# Designing an antibody Fv against 3-ketosteroid-delta-1-dehydrogenase

The target, from Bacillales 3-ketosteroid-delta-1-dehydrogenase: MAEERRSIKNYEDTYEMTRSGKIIAKRNGNEKVKKGDPYGFKRVHLYKDGGRNLFNTFELWKETFKDADESEFRGTK

The starting Fv, numbered sequentially along each chain: VH: QVQLQQWGAGLLKPSETLSLTCGVYGEISESSIFSWVRQPPGKRLEWIGEIETEGSTAYHPSLKSRVTISLDMSKNQFSLNLTSVTAADTAVYFCARGDANKASPLDPWGQGTLVTVSS VL: DIQMTQSPSFVSASVGDRVTITCRASQGIYNYLAWYQQKPGKAPKLVIYAASNLQSGVPSRFSGSGSGTEFTLTISSLQPEDFATYYCQHTTNNRSFGQGTKLEIK

Folding the sequences together gives this model.
């Protein structure tokens, strides 16, 4: 079943997040992958406008999927 | 085991463009980040910028207008171009690989290239 | 930008001594802190990543600790090959290095 995706706030041109908590780079459609963890890191670097910033993945998810039950998040909190 | 080896011209005149290439030998993971760092004589290390495997870049704000980092995955190479050099750009330049799975430390490093900007 | 401040700038020590080097970040960086060793004319070598993890191939006399804004690198019993300059680096946003700590033989 195809999973819902939403753009990440302030990164709408560059990244999406899936309902389960995966992060997708829009440029090539690839997941940001952590070795041995298909849902990524507790924290993730996102790149924008020639810069990089570190985010808590679960906090990004809560912002992106405000209407979802927190149990739907499958990544590391 | 990954090794980095770098090459490019080490003597430049003011206003020229610095161009360096780093070859990556060994297995490249999707968590790799390809970085350039420089060290002016007698001074601390200074991060220049980097590129992820998916092509996104980040640059030090003081260099952003003059720097371009490119990645060619078909050749396992990444490059640094720094335009409009001055004497302040004289430094040893290193390529290095970051590993997002380890909180982005830089390992390994290339051997370094001394770049001198003369008068 | 996050400023990294190392102390001391110089350590004069003998083989067998215990040495501690401190790195302070101007704002919180979690455990996103690496330590490097650099010998003259050489590229840096990774010693510690994520504040406290020993890089493969690094002797167990090296250890790192700290989180947030205060971090330490400890060498429990100095060996001749440990005399070098040590740098910390935060790995959060625009990566920056401390000014270095030169460890010299007494």
């Amino acid at each position: 079943m195809a999973e819902e995706r939403r753009s990440i706030k302030n990164y709408e041109d560059t990244y999406e997040m899936t309902r389960s908590g995966k992060i997708i780079a829009k440029r090539n459609g690839n997941e940001k992958v952590k070795k041995g963890d298909p849902y990524g890191f507790k924290r993730v670097h996102l790149y924008k406008d020639g810069g990089r910033n570190l985010f808590n993945t679960f906090e990004l998810w809560k912002e992106t999927f405000k209407d979802a039950d927190e149990s739907e998040f499958r990544g590391t909190k | 085991q990954v090794q980095l080896q770098q090459w490019g011209a080490g003597l430049l005149k003011p206003s020229e463009t610095l161009s360096l290439t780093c070859g990556v030998y060994g297995e490249i993971s999707e968590s790799s980040i390809f970085s350039w760092v420089r060290q002016p004589p007698g001074k601390r290390l200074e991060w220049i910028g980097e590129i992820e495997t998916e092509g996104s870049t980040a640059y030090h704000p003081s260099l952003k207008s003059r720097v371009t980092i490119s990645l060619d995955m078909s050749k396992n190479q990444f490059s640094l171009n720094l335009t409009s050099v001055t004497a302040a750009d004289t430094a040893v330049y290193f390529c290095a690989r970051g590993d997002a799975n380890k909180a982005s430390p830089l390992d390994p490093w290339g051997q370094g290239t001394l770049v001198t900007v003369s008068s | 930008d996050i400023q990294m401040t190392q102390s001391p700038s110089f350590v004069s020590a003998s083989v067998g001594d215990r040495v501690t080097i401190t790195c302070r970040a101007s704002q919180g960086i979690y455990n996103y802190l690496a330590w490097y060793q650099q010998k003259p004319g050489k590229a840096p070598k990774l010693v510690i990543y994520a504040a406290s993890n020993l890089q493969s191939g690094v002797p167990s006399r090296f250890s790192g600790s700290g989180s947030g804004t205060e971090f330490t690198l400890t060498i429990s019993s100095l060996q001749p090959e440990d005399f070098a300059t040590y740098y910390c680096q935060h790995t959060t946003n625009n990566r920056s290095f401390g000014q270095g700590t030169k460890l010299e033989i007494k």

All structures and effects described here come from computational prediction rather than measurement.

## Step 1: heavy-chain E50T

With heavy-chain E50T, the design is predicted to bind much more weakly. The glutamate, in CDR-H2, hydrogen-bonds to target Y47 and forms a salt bridge with target R52. Threonine is shorter and uncharged, so it probably cannot replace these links, and the variant has no reliable modelled pose.

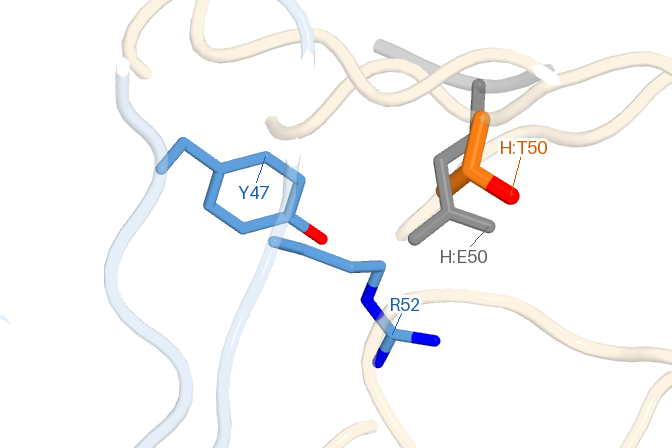
Heavy-chain E50T laid onto the earlier pose near target Y47 and R52, with the old side chain gray, the new one orange and target residues blue. The close-ups each come from a single predicted structure, whose polar contacts are dashed; a bond that most other predictions lack is treated as absent in the text.

## Step 2: light-chain T91W

Light-chain T91W, in CDR-L3, is expected to reduce affinity. The backbone keeps its hydrogen bond to target H45 and adds one to target R52, while heavy-chain E54 gains links to target N28 and K32. However, heavy-chain S104 loses its hydrogen bond to target R52. The bulky ring may disturb its neighbours, though the contacts give no clear explanation.

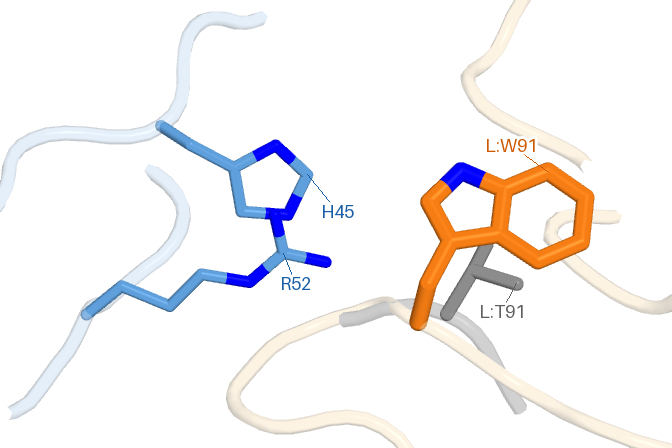
Light-chain T91W with target H45 and R52.

## Step 3: heavy-chain A58L

Heavy-chain A58L is predicted to be severely damaging. This CDR-H2 alanine nestles against target Y47, G51 and R52, and with leucine the complex cannot be modelled confidently. The space probably suits a methyl group but not a larger, branched side chain.

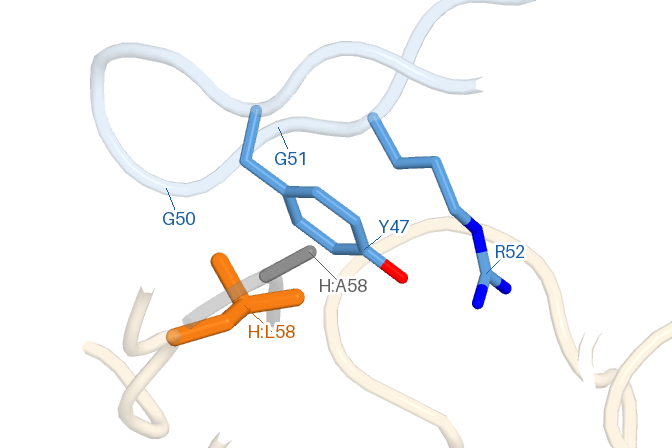
Heavy-chain A58L with target Y47, G50, G51 and R52.

## Step 4: heavy-chain I33W

The predicted effect of heavy-chain I33W is negative. The CDR-H1 isoleucine only grazes target Y47. Tryptophan offers more surface but yields no dependable pose, so any crowding by its ring remains a guess.

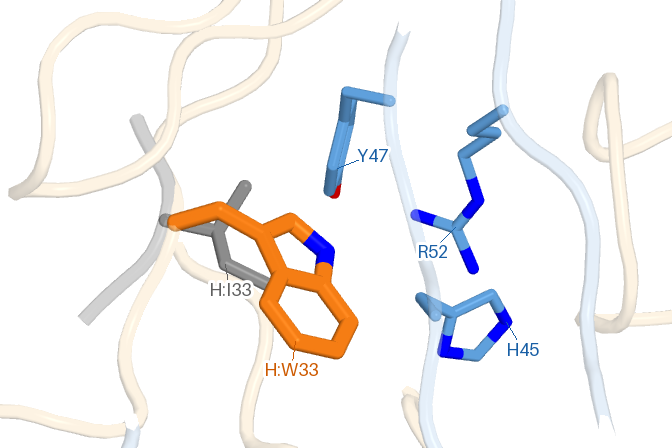
Heavy-chain I33W with target H45, Y47 and R52.

## Step 5: heavy-chain E54D

Heavy-chain E54D, in CDR-H2, is expected to enhance affinity. Aspartate keeps the negative charge and the packing against target A25, but a backbone hydrogen bond to target R27 disappears. The contacts do not explain the gain, although a shorter acid may fit more easily beside this basic target loop. The edit is carried forward into the best design so far.

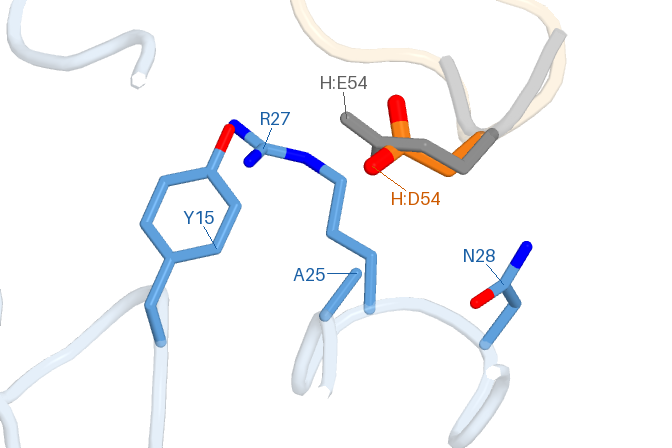
Heavy-chain E54D with target Y15, A25, R27 and N28.

## Step 6: heavy-chain A100L

Heavy-chain A100L is predicted to weaken binding. The CDR-H3 alanine rests against target F41, whereas leucine merely brushes target H45. Heavy-chain E50 also loses its hydrogen bond to target Y47 and its packing on R52, and heavy-chain N101 lets go of the target K35 backbone. The extra bulk seems to shift the interface.

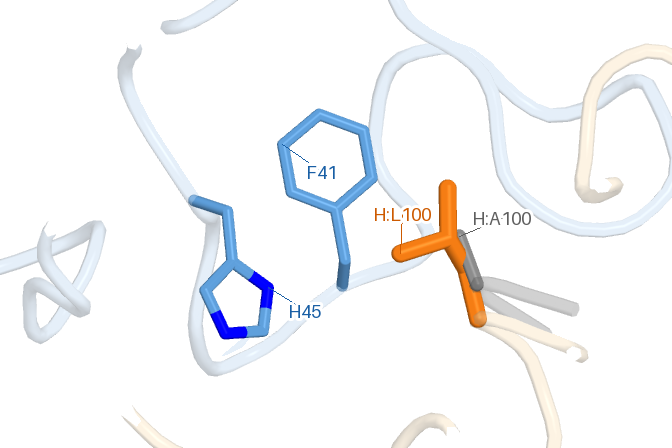
Heavy-chain A100L with target F41 and H45.

## Step 7: light-chain Y32M

Light-chain Y32M is predicted to be damaging. The CDR-L1 tyrosine lies across target R43, H45 and L54, while methionine reaches only L54. A flexible side chain appears to cover these strand residues less well than a flat ring.

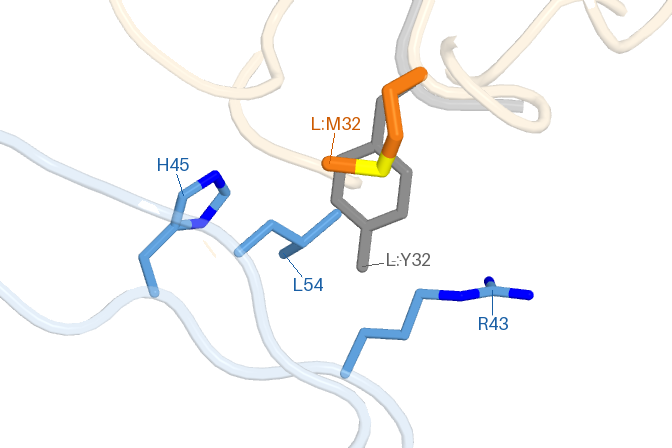
Light-chain Y32M with target R43, H45 and L54.

## Step 8: heavy-chain E52I

With heavy-chain E52I, the design is predicted to bind more tightly. This CDR-H2 position gives up a salt bridge to target K32 and a hydrogen bond to target Y47, but still packs against Y47. Heavy-chain E30 trades packing on target V33 for a hydrogen bond to target N30, and heavy-chain D54 now rests on target N28.

Isoleucine may suit the tyrosine ring because, unlike glutamate, it costs little to remove from water. The best design so far now carries heavy-chain E52I and E54D.

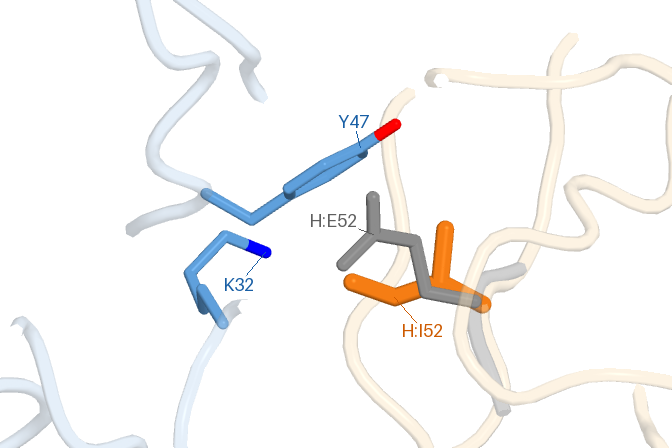
Heavy-chain E52I with target K32 and Y47.

## Step 9: heavy-chain D54Y

Heavy-chain D54Y is expected to reduce affinity sharply. Tyrosine leaves target N28 to pack against A25 and V33, and heavy-chain A100 loses contact with target F41. Together with step 5, this suggests that a compact acid suits the site better than a longer acid or a large ring.

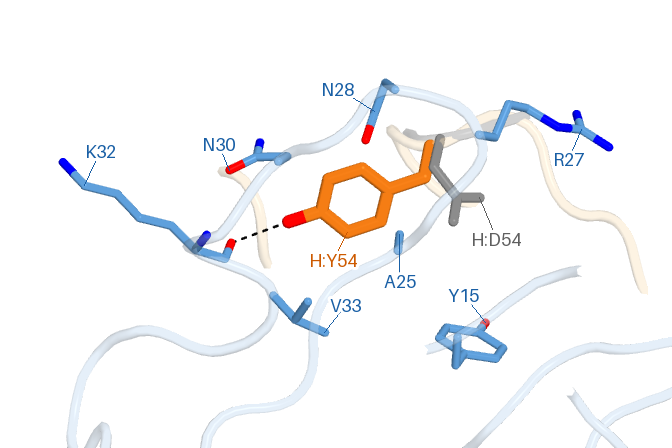
Heavy-chain D54Y with target Y15, A25, R27, N28, N30, K32 and V33.

## Step 10: light-chain Y32S

For light-chain Y32S, the predicted effect is negative. Serine loses target R43 and H45 and scarcely reaches L54. It retains a hydroxyl, so this result, like methionine's, points to the ring as the useful feature.

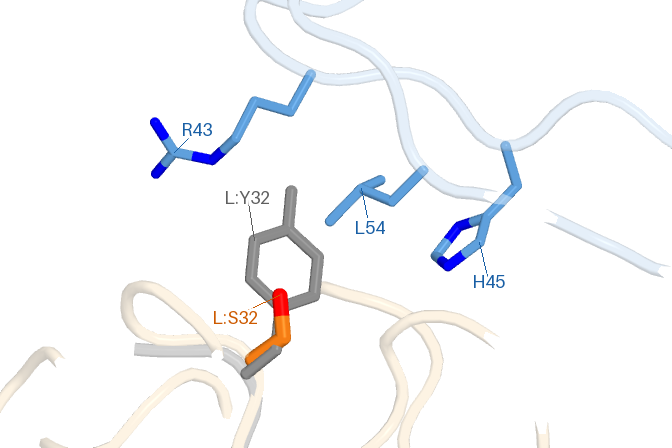
Light-chain Y32S with target R43, H45 and L54.

## Step 11: light-chain Y30N

The light-chain Y30N variant is predicted to bind far more weakly. This CDR-L1 tyrosine packs against target R43 and L54, but asparagine keeps only R43. The hydrogen bond from heavy-chain E30 to target N30 also goes. A small amide is probably a poor substitute for a ring beside leucine.

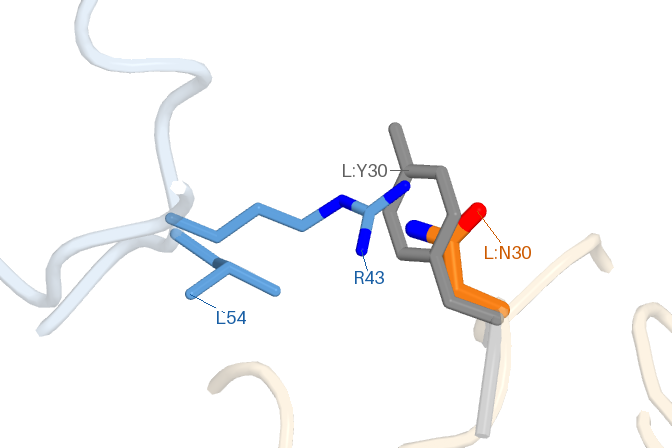
Light-chain Y30N with target R43 and L54.

## Step 12: heavy-chain N101D

Heavy-chain N101D, in CDR-H3, is predicted to be tolerated, with little change. Aspartate preserves the hydrogen bond to the target K35 backbone and adds packing against K34 and K35. Heavy-chain E30 and A100 lose their contacts with target N30 and F41, respectively, perhaps offsetting that gain. The edit is not kept.

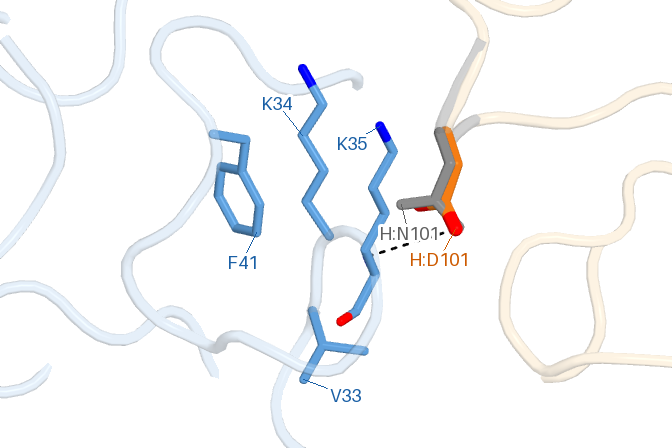
Heavy-chain N101D with target V33, K34, K35 and F41.

## Step 13: heavy-chain I33W

Heavy-chain I33W, now made in the design carrying E52I and E54D, is again expected to reduce affinity. Isoleucine lightly touches target Y47 and R52, while tryptophan makes no lasting contact. Heavy-chain E30 loses target N30, heavy-chain A100 loses target F41, and light-chain T91 loses its backbone bond to target R52. The ring seems to unsettle the interface indirectly.

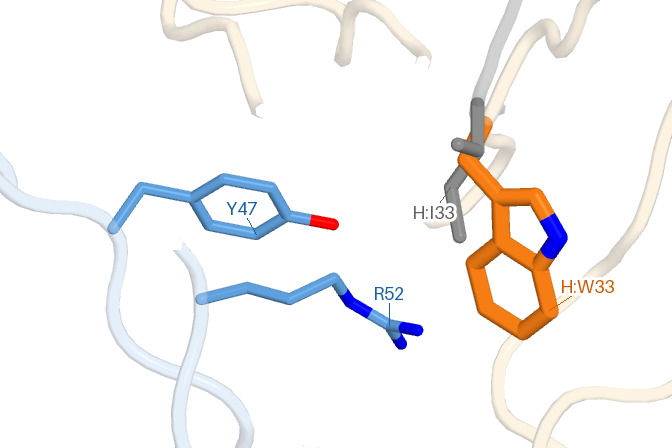
Heavy-chain I33W with target Y47 and R52.

## Step 14: light-chain Y30G

Light-chain Y30G is predicted to be damaging. Without a side chain, the position loses both target R43 and L54, again suggesting that the tyrosine's packing matters. The contacts leave it unclear why glycine costs less than asparagine.

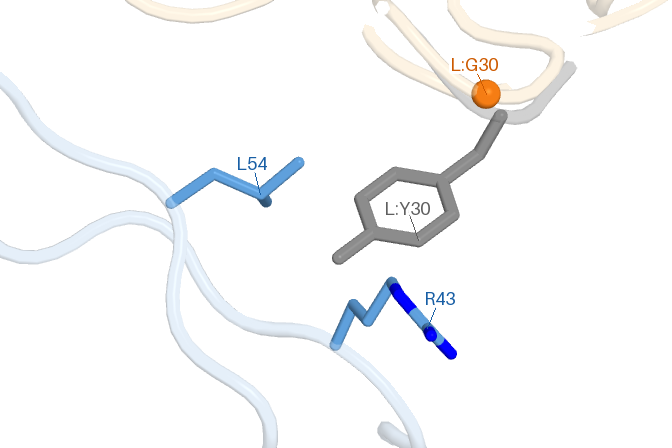
Light-chain Y30G with target R43 and L54.

## Step 15: heavy-chain N101L

The predicted effect of heavy-chain N101L is strongly negative. Leucine packs against target F41, but the hydrogen bond to the target K35 backbone is gone. Heavy-chain E30, D54 and A100 also lose their contacts with target N30, N28 and F41, respectively. Since asparagine and aspartate both keep the K35 bond, a small polar group seems important here.

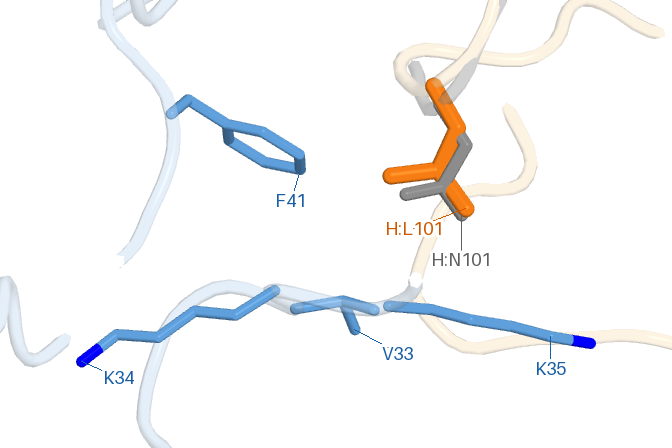
Heavy-chain N101L with target V33, K34, K35 and F41.

## Step 16: heavy-chain E50Q

Heavy-chain E50Q is expected to reduce affinity greatly. Glutamine resembles glutamate in size and can hydrogen-bond, but it cannot form the salt bridge to target R52, and no trustworthy pose emerges. Taken with threonine's result, this implicates the negative charge, which may also offset the repulsion between target R52 and nearby light-chain R95.

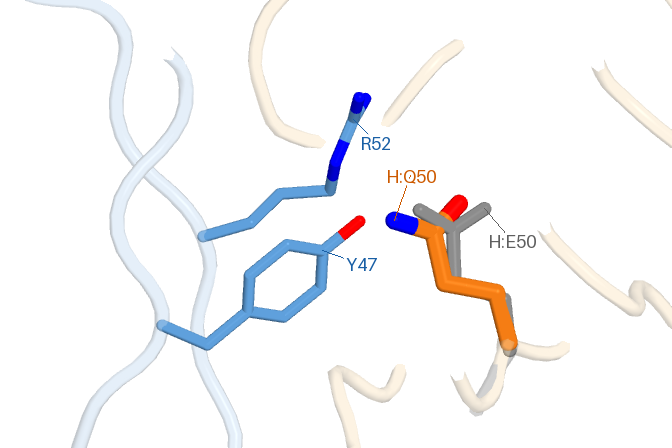
Heavy-chain E50Q laid onto the earlier pose near target Y47 and R52.

## Step 17: heavy-chain L106F

Heavy-chain L106F is predicted to leave binding about the same. Neither side chain at this CDR-H3 position makes sustained contact with the target, which probably explains the tolerance. Heavy-chain E50 gains packing against target Y47, but the edit is not kept.

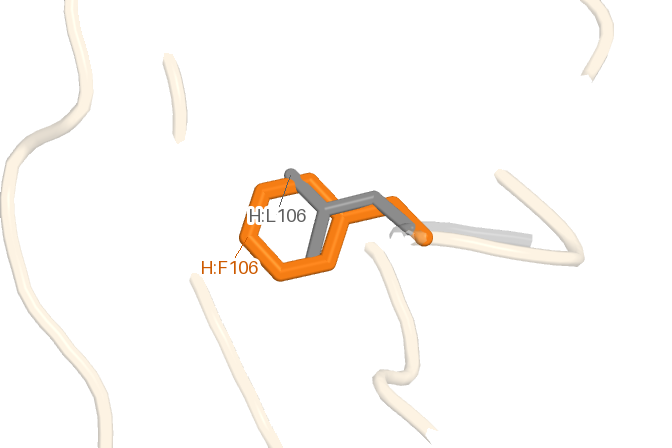
Heavy-chain L106F, with no target residue close enough to draw.

## What the target wants from a binder

The best design overall carries heavy-chain E52I and E54D. It is predicted to bind much more tightly than the starting Fv, with moderate confidence in the modelled interface.

Its sequence: VH: QVQLQQWGAGLLKPSETLSLTCGVYGEISESSIFSWVRQPPGKRLEWIGEIITDGSTAYHPSLKSRVTISLDMSKNQFSLNLTSVTAADTAVYFCARGDANKASPLDPWGQGTLVTVSS VL: DIQMTQSPSFVSASVGDRVTITCRASQGIYNYLAWYQQKPGKAPKLVIYAASNLQSGVPSRFSGSGSGTEFTLTISSLQPEDFATYYCQHTTNNRSFGQGTKLEIK

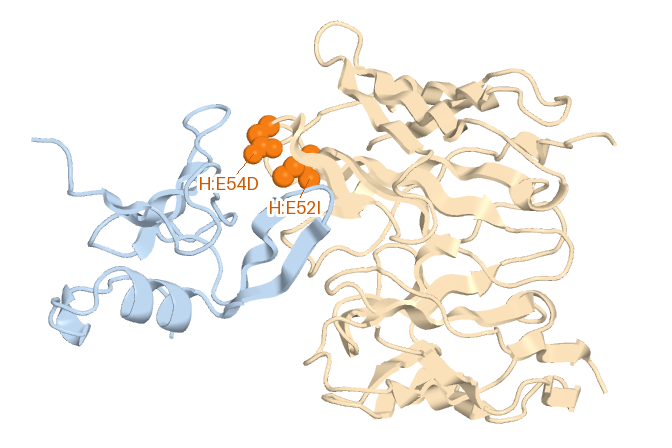
The final complex, with the target pale blue, the binder pale orange and side chains that differ from the start as orange spheres.

The predictions favor an interface centred on target Y47 and R52, met by glutamate at heavy-chain 50, hydrophobic isoleucine at 52 and a small side chain at 58. They prefer a short acid at heavy-chain 54, alanine at 100 against target F41, and asparagine or aspartate at 101 to bond with the target K35 backbone. Tyrosines at light-chain 30 and 32 cover the target's R43, H45 and L54 patch, while the backbone of light-chain 91 to 93 bonds to target H45 and R52.

The predictions argue against neutralizing heavy-chain E50, removing either light-chain ring, or placing leucine at heavy-chain 101. They also disfavor added bulk at heavy-chain 33, 54, 58 and 100 and at light-chain 91.